Designing a minibinder against an AAA family ATPase

Target, an AAA family ATPase from Pseudomonadota: MHILITGAAGSGTSTLARAVAGATHARVLETDDFFWRPTEPPYQQKCDAGERAQALSSALHASGDTVVAGALMGWGHDLEHAFDLVVFLYLPTDLRLTRLKAREEQRFGKVDPEFLNWAAQYDAGTAEGRSLAGHRQWLGQRTCPVLRLEHDESVDDRLQQVLLARHAIVRVG

Starting binder: IVFPTAEIAANLSGDGYRDVLRENHRQVREEAARQGVTLTDEDLAKIRSPEDFERVLEEKRRQQ

Backbone model:
Amino acid sequence: MHILITGAAGSGTSTLARAVAGATHARVLETDDFFWRPTEPPYQQKCDAGERAQALSSALHASGDTVVAGALMGWGHDLEHAFDLVVFLYLPTDLRLTRLKAREEQRFGKVDPEFLNWAAQYDAGTAEGRSLAGHRQWLGQRTCPVLRLEHDESVDDRLQQVLLARHAIVRVG
Amino acid sequence: IVFPTAEIAANLSGDGYRDVLRENHRQVREEAARQGVTLTDEDLAKIRSPEDFERVLEEKRRQQ
Repeated sequence: MHILITGAAGSGTSTLARAVAGATHARVLETDDFFWRPTEPPYQQKCDAGERAQALSSALHASGDTVVAGALMGWGHDLEHAFDLVVFLYLPTDLRLTRLKAREEQRFGKVDPEFLNWAAQYDAGTAEGRSLAGHRQWLGQRTCPVLRLEHDESVDDRLQQVLLARHAIVRVG
Repeated sequence: IVFPTAEIAANLSGDGYRDVLRENHRQVREEAARQGVTLTDEDLAKIRSPEDFERVLEEKRRQQ
């Protein structure tokens, strides 16, 4: 069983992915780990698009149950269709920014205004590269079930909805 | 120096993009300091490309 958890920054994707993986004894895979070659200093070399798609696909098929967290739109048709369930997290802008501010303050002792400004542009689609409309269009292209969690719910409530959707899925590969 | 481009924003998680922003700020500050320039957080917010960096450095040098 391969589950993708994706969504808006500040909507809780990493938290939910770890909760689902814990409850299902699945391996967590993060798409960001497949985008960069390890370098010192970091972020000096991107993995080639075909190479990163193949590496993530190979990791999916070498593992038992998996939960993938992150963004992989445009990484390749076969990889984008490799999931049995796609979970999309969205929260309205004010709530997302409140959550990001609290989390960033706790992790780093301050909030980066540039990151918040970028995150605030998701619904309007005014930032390059990422938008609510683009994500929703991509979700409409999925051939597997899509679970949309777009309300301010506890991690436990979200987890139970994912587990119910997962339990209902029968995939013949 | 890594810059937070649209390609990077499109292909990374929100956390991945934030990590690139943090590393960009670190690298840009280091390079500016090697050239005798101290950048404020306001200066860093204006820098999204090598061209932006060059423009901000020129502005800061004129203030010296």

Every structure and binding outcome here is a computed prediction, not a measurement.

Round 1. Could E7A+L12E cost the starting binder, the first parent, some of its grip? Result: Yes, the predicted grip loosens. Binder Ala7 loses the salt bridge that Glu7 makes with target Lys46. Binder Glu12 keeps a backbone hydrogen bond to target Arg130 but gives up leucine's packing against Asp32, Phe35 and Trp36. A carboxylate probably suits that aromatic, partly acidic patch poorly, though either replacement could be responsible. The parent stays.

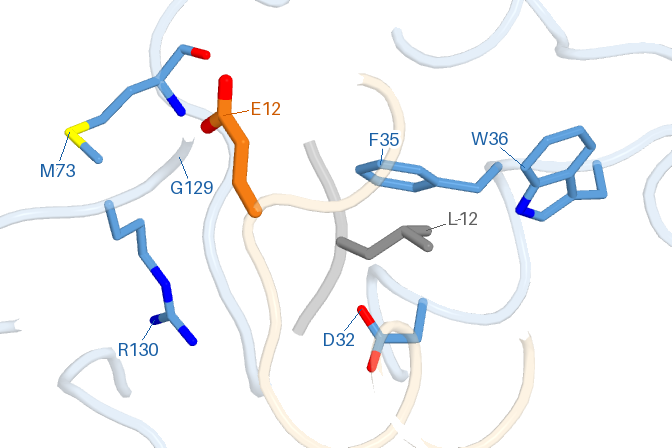
L12E beside target Asp32, Phe35, Trp36 and Arg130, with the old side chain gray, the new one orange and target residues blue. Dashes in these pictures mark polar contacts in a single prediction; the discussion ignores those that don't recur across predictions.

Round 2. What is the expected effect of N11E+S13H+R22F? Result: It is expected to diminish binding sharply. In the parent, Asn11 hydrogen-bonds to target Arg52 and Trp75, Ser13 bonds to target Asp32, and Arg22 rests on target Phe108. The variant cannot be placed reliably, so disruption of those polar contacts is only a plausible explanation. None of the three is kept.

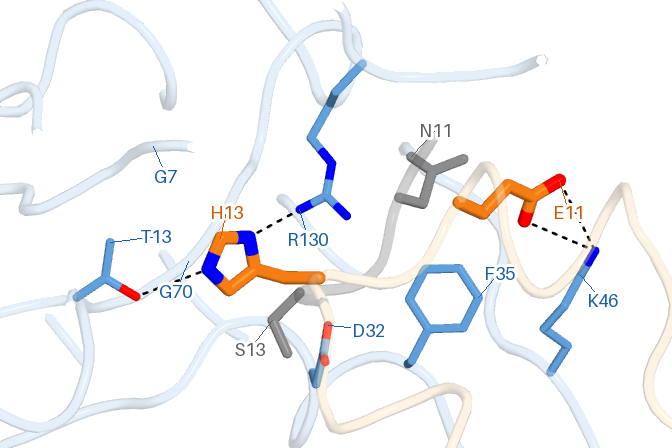
S13H and N11E near target Asp32, Phe35, Lys46 and Arg130.

Round 3. Would N11M+R18K disrupt binding? Result: Yes, predicted binding is badly disrupted. Binder Met11 touches target Phe35 and Trp75 and bonds to Trp75 through its backbone, but asparagine's side-chain hydrogen bonds are gone. Binder Lys18 preserves the salt bridge to target Glu104 while losing contact with Phe108. Either loss may matter, and the parent stays.

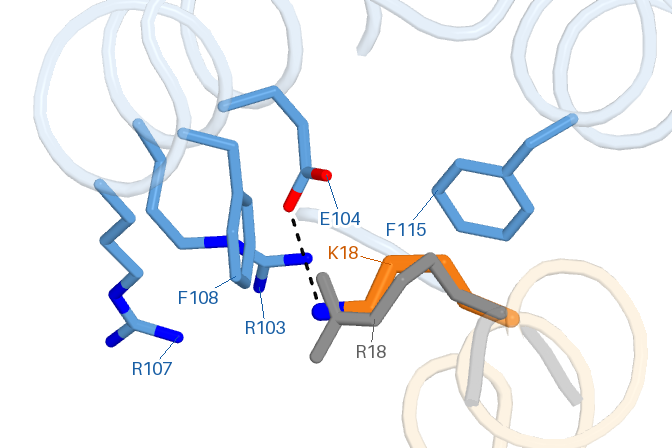
R18K among target Arg103, Glu104, Arg107, Phe108 and Phe115.

Round 4. Would L12V+Y17F count as an affinity-maturing change? Result: No, predicted affinity stays about flat. Binder Val12 no longer reaches target Asp32 but still covers Phe35 and Trp36 and keeps its backbone bond to Arg130. Binder Phe17 lies against target Trp118 as tyrosine does, suggesting that the hydroxyl contributes little. With no gain, the parent is retained.

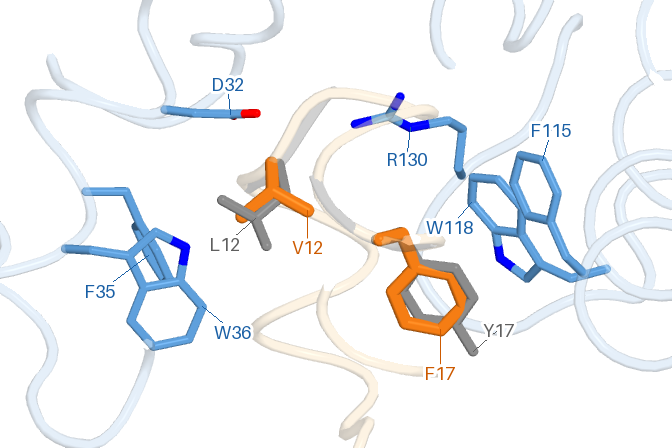
L12V and Y17F with target Asp32, Phe35, Trp36 and Trp118.

Round 5. Is it fair to say that A9Y+R22Y outperforms the parent? Result: No, it is predicted to underperform. Binder Ala9 offers only a backbone bond to target Arg130, whereas Tyr9 also spreads across Trp118 and the stretch from Ala127 to Arg130. Binder Tyr22 keeps target Phe108 and adds Lys110 and Asp112. These added contacts do not explain the decline, and both replacements are dropped.

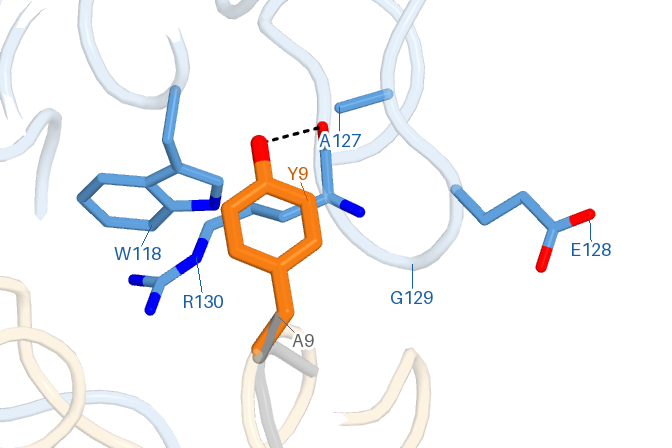
A9Y beside target Trp118 and Ala127 through Arg130.

Round 6. Is the E7H+I8Q+R48V variant a weaker or stronger partner? Result: Much weaker, the prediction suggests. In the parent, Glu7 and Arg48 form salt bridges with target Lys46 and Glu114 respectively, and Ile8 leans on target Trp36 and Lys46. Removing both charges and a hydrophobic side chain may be too much at once, but there is no dependable model of the complex to check. The parent stays.

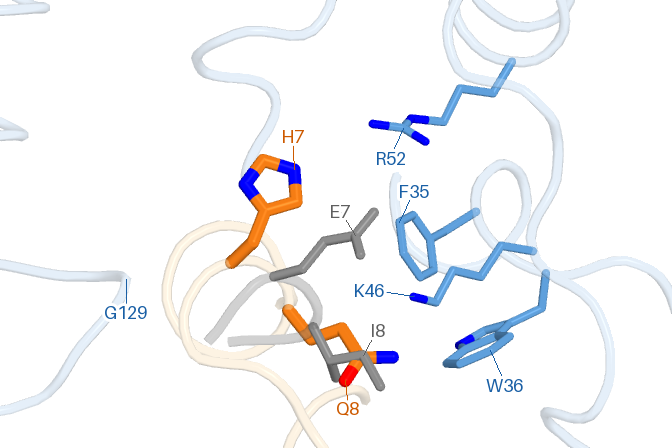
E7H and I8Q, laid onto the parent's pose, near target Phe35, Trp36 and Lys46.

Round 7. Could D15L cost the binder some of its grip? Result: Yes, the modelled grip loosens drastically. Binder Asp15 forms salt bridges with target Arg103 and Arg107, which leucine cannot do, and the variant finds no convincing position on the target. This lone replacement suggests that pairing with the arginines far outweighs any repulsion from nearby target Glu104. Asp15 is kept.

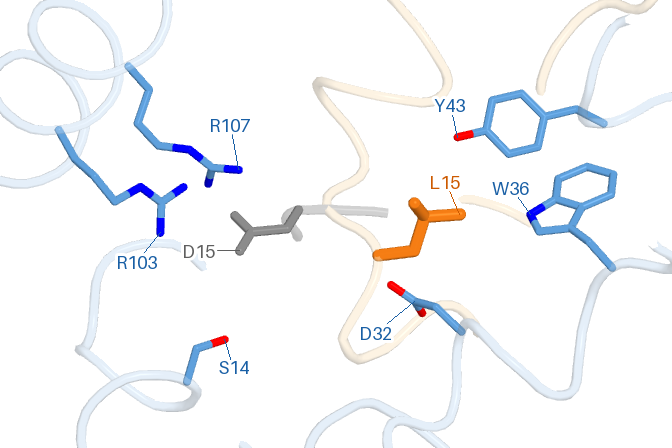
D15L, laid onto the parent's pose, near target Asp32, Tyr43, Arg103 and Arg107.

Round 8. What is E7D+R18M expected to do to binding? Result: It is expected to have little effect. The shorter binder Asp7 still pairs with target Lys46. Binder Met18 gives up the salt bridge to target Glu104 and the contact with Phe108, but escapes the like charges of Arg103 and Arg107 and reaches Leu100 and Trp118. These effects may cancel, and the parent stays. Since Arg18 appears replaceable, losing Asn11 becomes the likelier cause in round 3.

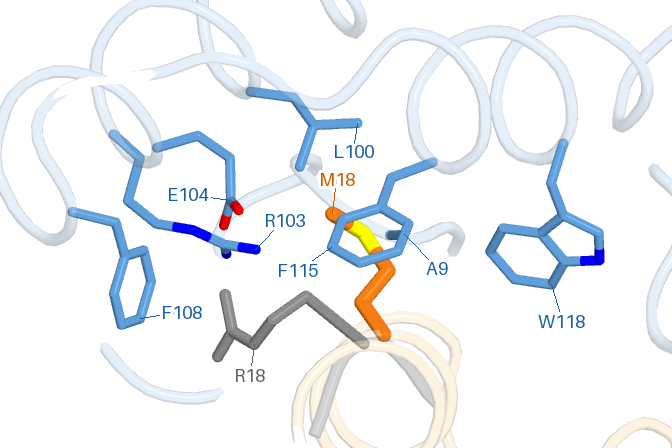
R18M among target Leu100, Glu104, Phe115 and Trp118.

Round 9. Would Y17F+R18Y disrupt binding? Result: Yes, computed binding suffers. Binder Phe17 stays on target Trp118. Binder Tyr18 loses the salt bridge to target Glu104 and settles against the target's Ala9, Leu100, Phe115 and Ala119, while binder Gly16 loses its backbone bond to target Asp32. Because Y17F is tolerated in round 4, the rigid ring at position 18 is the more likely cause. Neither is kept.

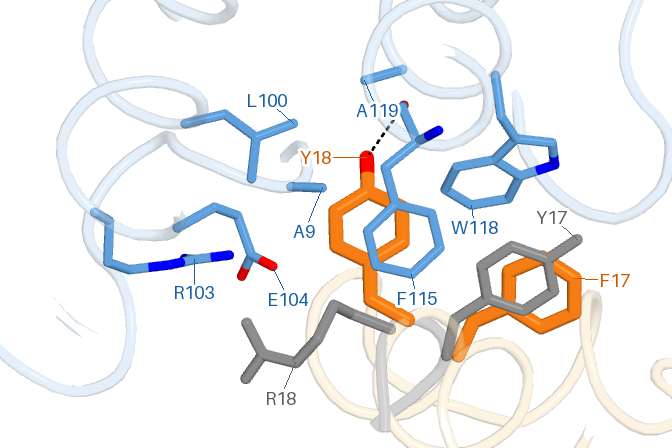
R18Y and Y17F with target Leu100, Glu104, Phe115 and Trp118.

Round 10. Would A9S count as an affinity-maturing change? Result: Yes, predicted affinity improves. Binder Ser9 keeps alanine's backbone bond to target Arg130 and adds a hydrogen bond to Trp118. Elsewhere, binder Glu7 gains contact with target Phe35. The hydroxyl seems to supply a polar partner at very little cost in space. This variant becomes the parent.

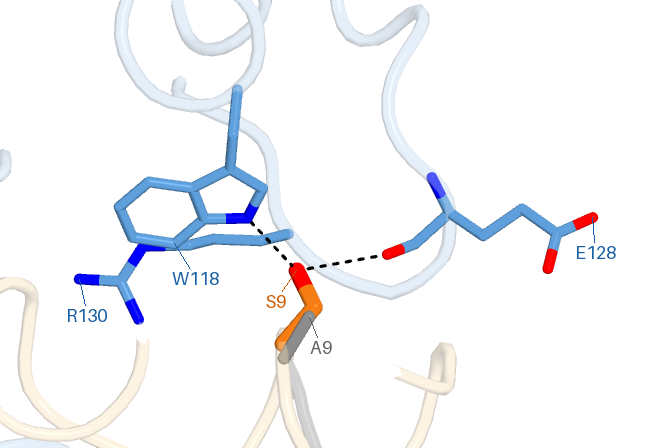
A9S beside target Trp118, Glu128 and Arg130.

Round 11. Does V20R+L21D outperform the parent? Result: No, it is predicted to fall far short. In the parent, Val20 sits against target Trp36, and Leu21 against target Glu114 and Phe115. Charged groups probably cover those rings poorly, and binder Asp21 could repel target Glu114, although the variant's placement is too uncertain to confirm this. The parent stays.

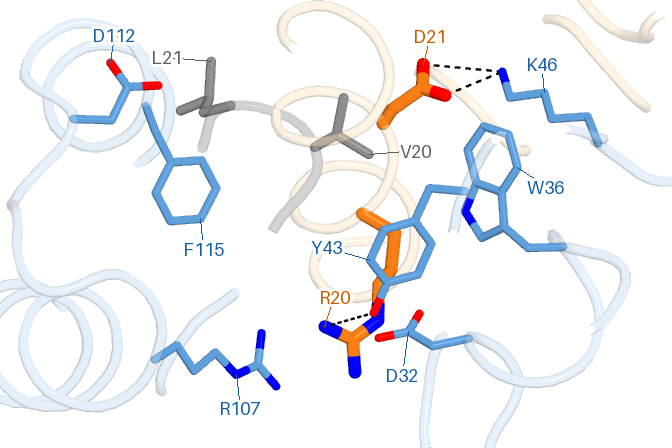
V20R and L21D near target Trp36, Tyr43, Asp112 and Phe115.

Round 12. Is the I8L+V20F variant a weaker or stronger partner? Result: Stronger, by prediction. In the parent, Ile8 and Val20 each touch target Trp36. Binder Leu8 now reaches target Phe35 as well, and Phe20 presents a larger, aromatic surface to Trp36. Fuller coverage of the two rings may explain the gain, which cannot be assigned to either replacement alone. Both are carried forward.

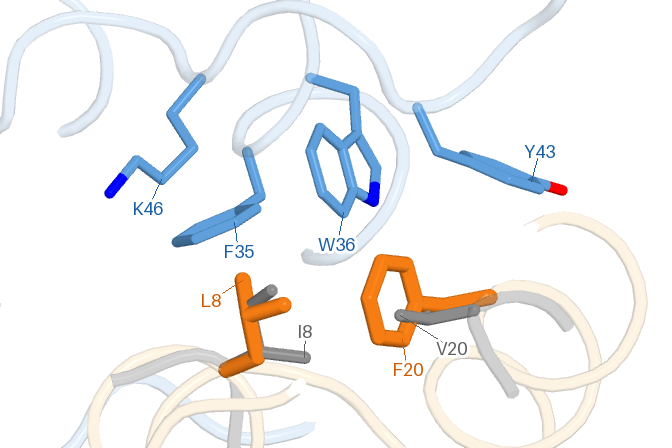
I8L and V20F with target Phe35, Trp36, Tyr43 and Lys46.

Round 13. Could Y17V+H25F cost the binder some grip? Result: Yes, the predicted grip slackens. Binder Val17 still meets target Trp118, but with a smaller side chain. Binder Phe25 touches target Glu114 without histidine's hydrogen bond, and binder Leu21 loses contact with that glutamate. The missing ring or the missing bond may outweigh new salt bridges from binder Arg22 to target Glu104 and Asp112. The parent stays.

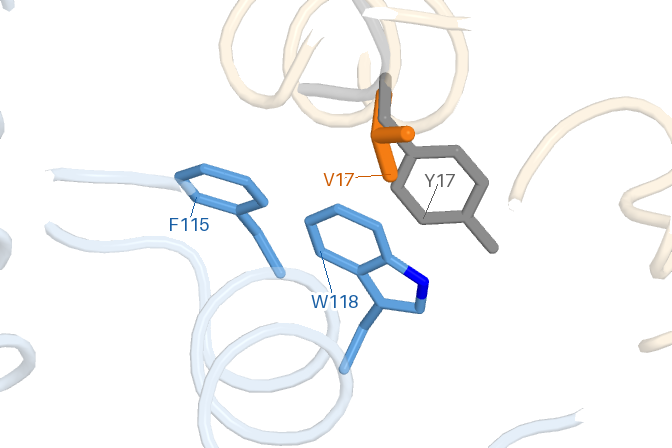
Y17V beside target Phe115 and Trp118.

Round 14. What is the expected effect of R29D+V37I+F53L? Result: It is expected to enhance binding. None of the new residues contacts the target consistently, so the explanation is uncertain. Replacing binder Arg29 removes a positive charge near target Lys110, which may ease repulsion, and binder Asp41 gains contact with target Pro113. The other two replacements could act through the binder's own fold. All three pass into the new parent.

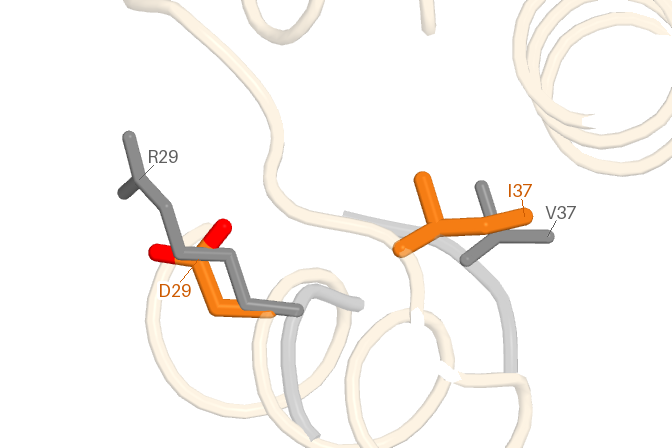
R29D and V37I, with no target residue close enough to be drawn.

Round 15. Would L12P+D41S disrupt binding? Result: Yes, modelled binding is severely disrupted. Binder Pro12 retains target Phe35 but loses Trp36 and the backbone bond to Arg130, while binder Ser41 lets go of target Pro113. Bonds from binder Ser9 to target Arg130 and from binder Asn11 to target Arg52 also vanish, suggesting that proline distorts the surrounding backbone. The parent stays.

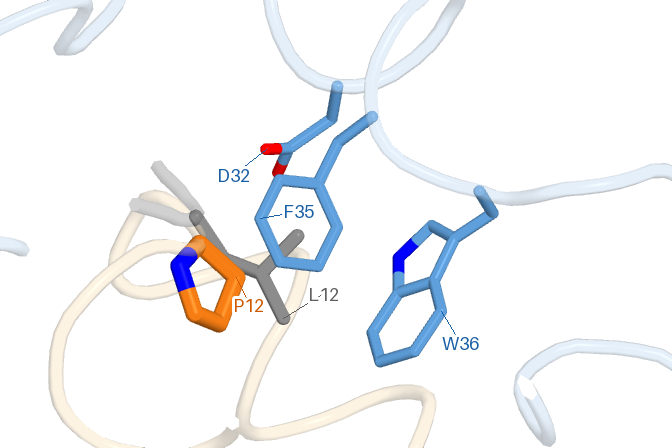
L12P beside target Asp32, Phe35 and Trp36.

Round 16. Would L12A+Y17F+R18F mature affinity? Result: No, predicted affinity erodes steeply. No reliable complex emerges, so only earlier rounds offer clues. Alanine is probably too short to replace binder Leu12 on target Phe35 and Trp36, and binder Phe18 cannot form arginine's salt bridge to target Glu104. Y17F, tolerated in round 4, is the least suspect. All three are dropped.

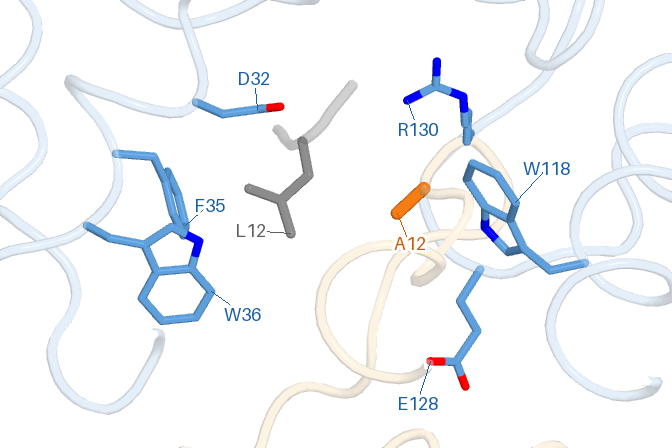
L12A, laid onto the parent's pose, near target Asp32, Phe35, Trp36 and Arg130.

Round 17. Is it fair to say that L8D+Y17L outperforms the parent? Result: No, its computed binding is far poorer. Binder Asp8 keeps target Phe35 and gains a salt bridge to Lys46, but leaves Trp36. Binder Leu17 still touches target Trp118, while binder Ser9 loses its hydrogen bonds to Trp118 and the Glu128 backbone. The new charge pair apparently cannot repay these losses, and the parent stays.

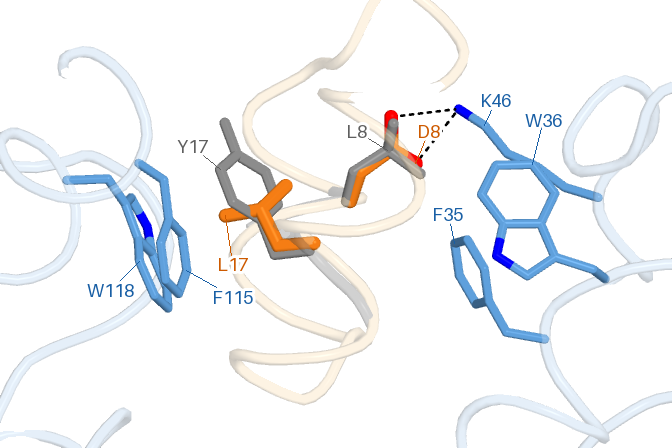
L8D and Y17L with target Phe35, Trp36, Lys46 and Trp118.

Round 18. Is the A10S+A45N variant a weaker or stronger partner? Result: Weaker, as modelled. Binder Ser10 rests on target Gly129 just as alanine does. Binder Asn45 only grazes target Pro113 and Glu114, much as Ala45 grazes Glu114. The contacts offer no clear reason for the decline, and neither replacement is kept.

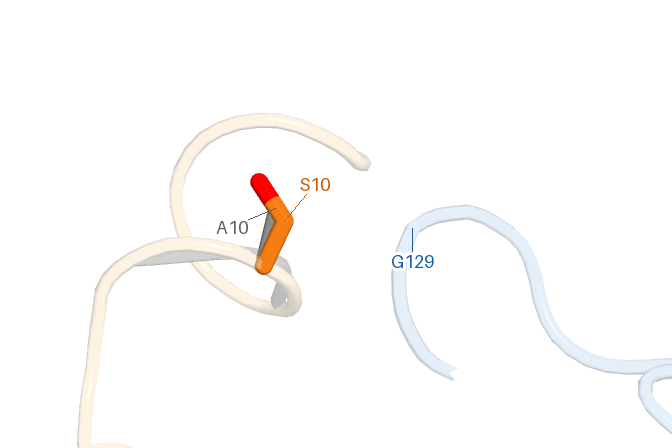
A10S beside target Gly129.

The best design is the parent from round 14, which carries I8L+A9S+V20F+R29D+V37I+F53L. It is predicted to bind far better than the starting binder, and its interface is modelled with confidence.

Final binder: IVFPTAELSANLSGDGYRDFLRENHRQVDEEAARQGITLTDEDLAKIRSPEDLERVLEEKRRQQ

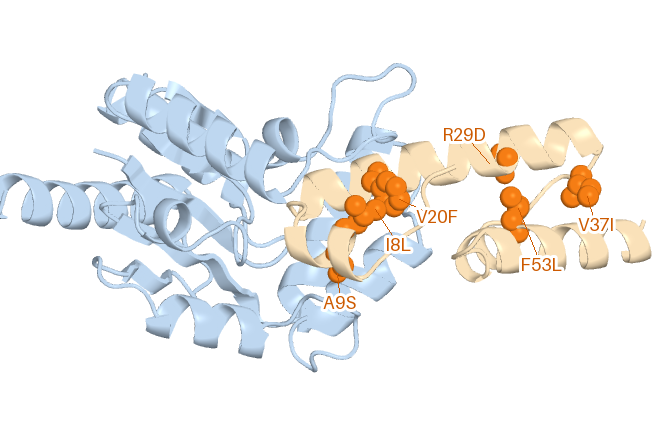
The whole final complex, with the target pale blue, the binder pale orange and side chains that differ from the start as orange spheres.

The predictions favor hydrophobic cover for target Phe35 and Trp36, supplied here by binder Leu8, Leu12 and Phe20. Valine appears acceptable at position 12. Every variant with a charge at one of these three positions, or with proline or alanine at 12, fares worse, although each also carries other replacements.

They also favor compact polar side chains at particular sites. The clearest evidence, from single replacements, supports binder Ser9, which bonds to target Trp118 and the Glu128 backbone, and binder Asp15, which pairs with target Arg103. Combined replacements suggest keeping binder Asn11 for target Arg52 and Trp75, along with the backbone bonds from positions 9 and 12 to target Arg130. More tentatively, they support binder Ser13 for target Asp32 and an acidic residue at position 7 for target Lys46.

Along the target helix bearing Glu114, Phe115 and Trp118, the favored binders have an aromatic ring at position 17 and retain Leu21, His25 and Arg48. Position 18 seems to accept arginine or methionine, whereas variants with a ring or lysine there do poorly. A positive charge at binder position 29, near target Lys110, may also be worth avoiding. Extra contact alone is no assurance of stronger predicted binding, as the variant with tyrosines at 9 and 22 shows.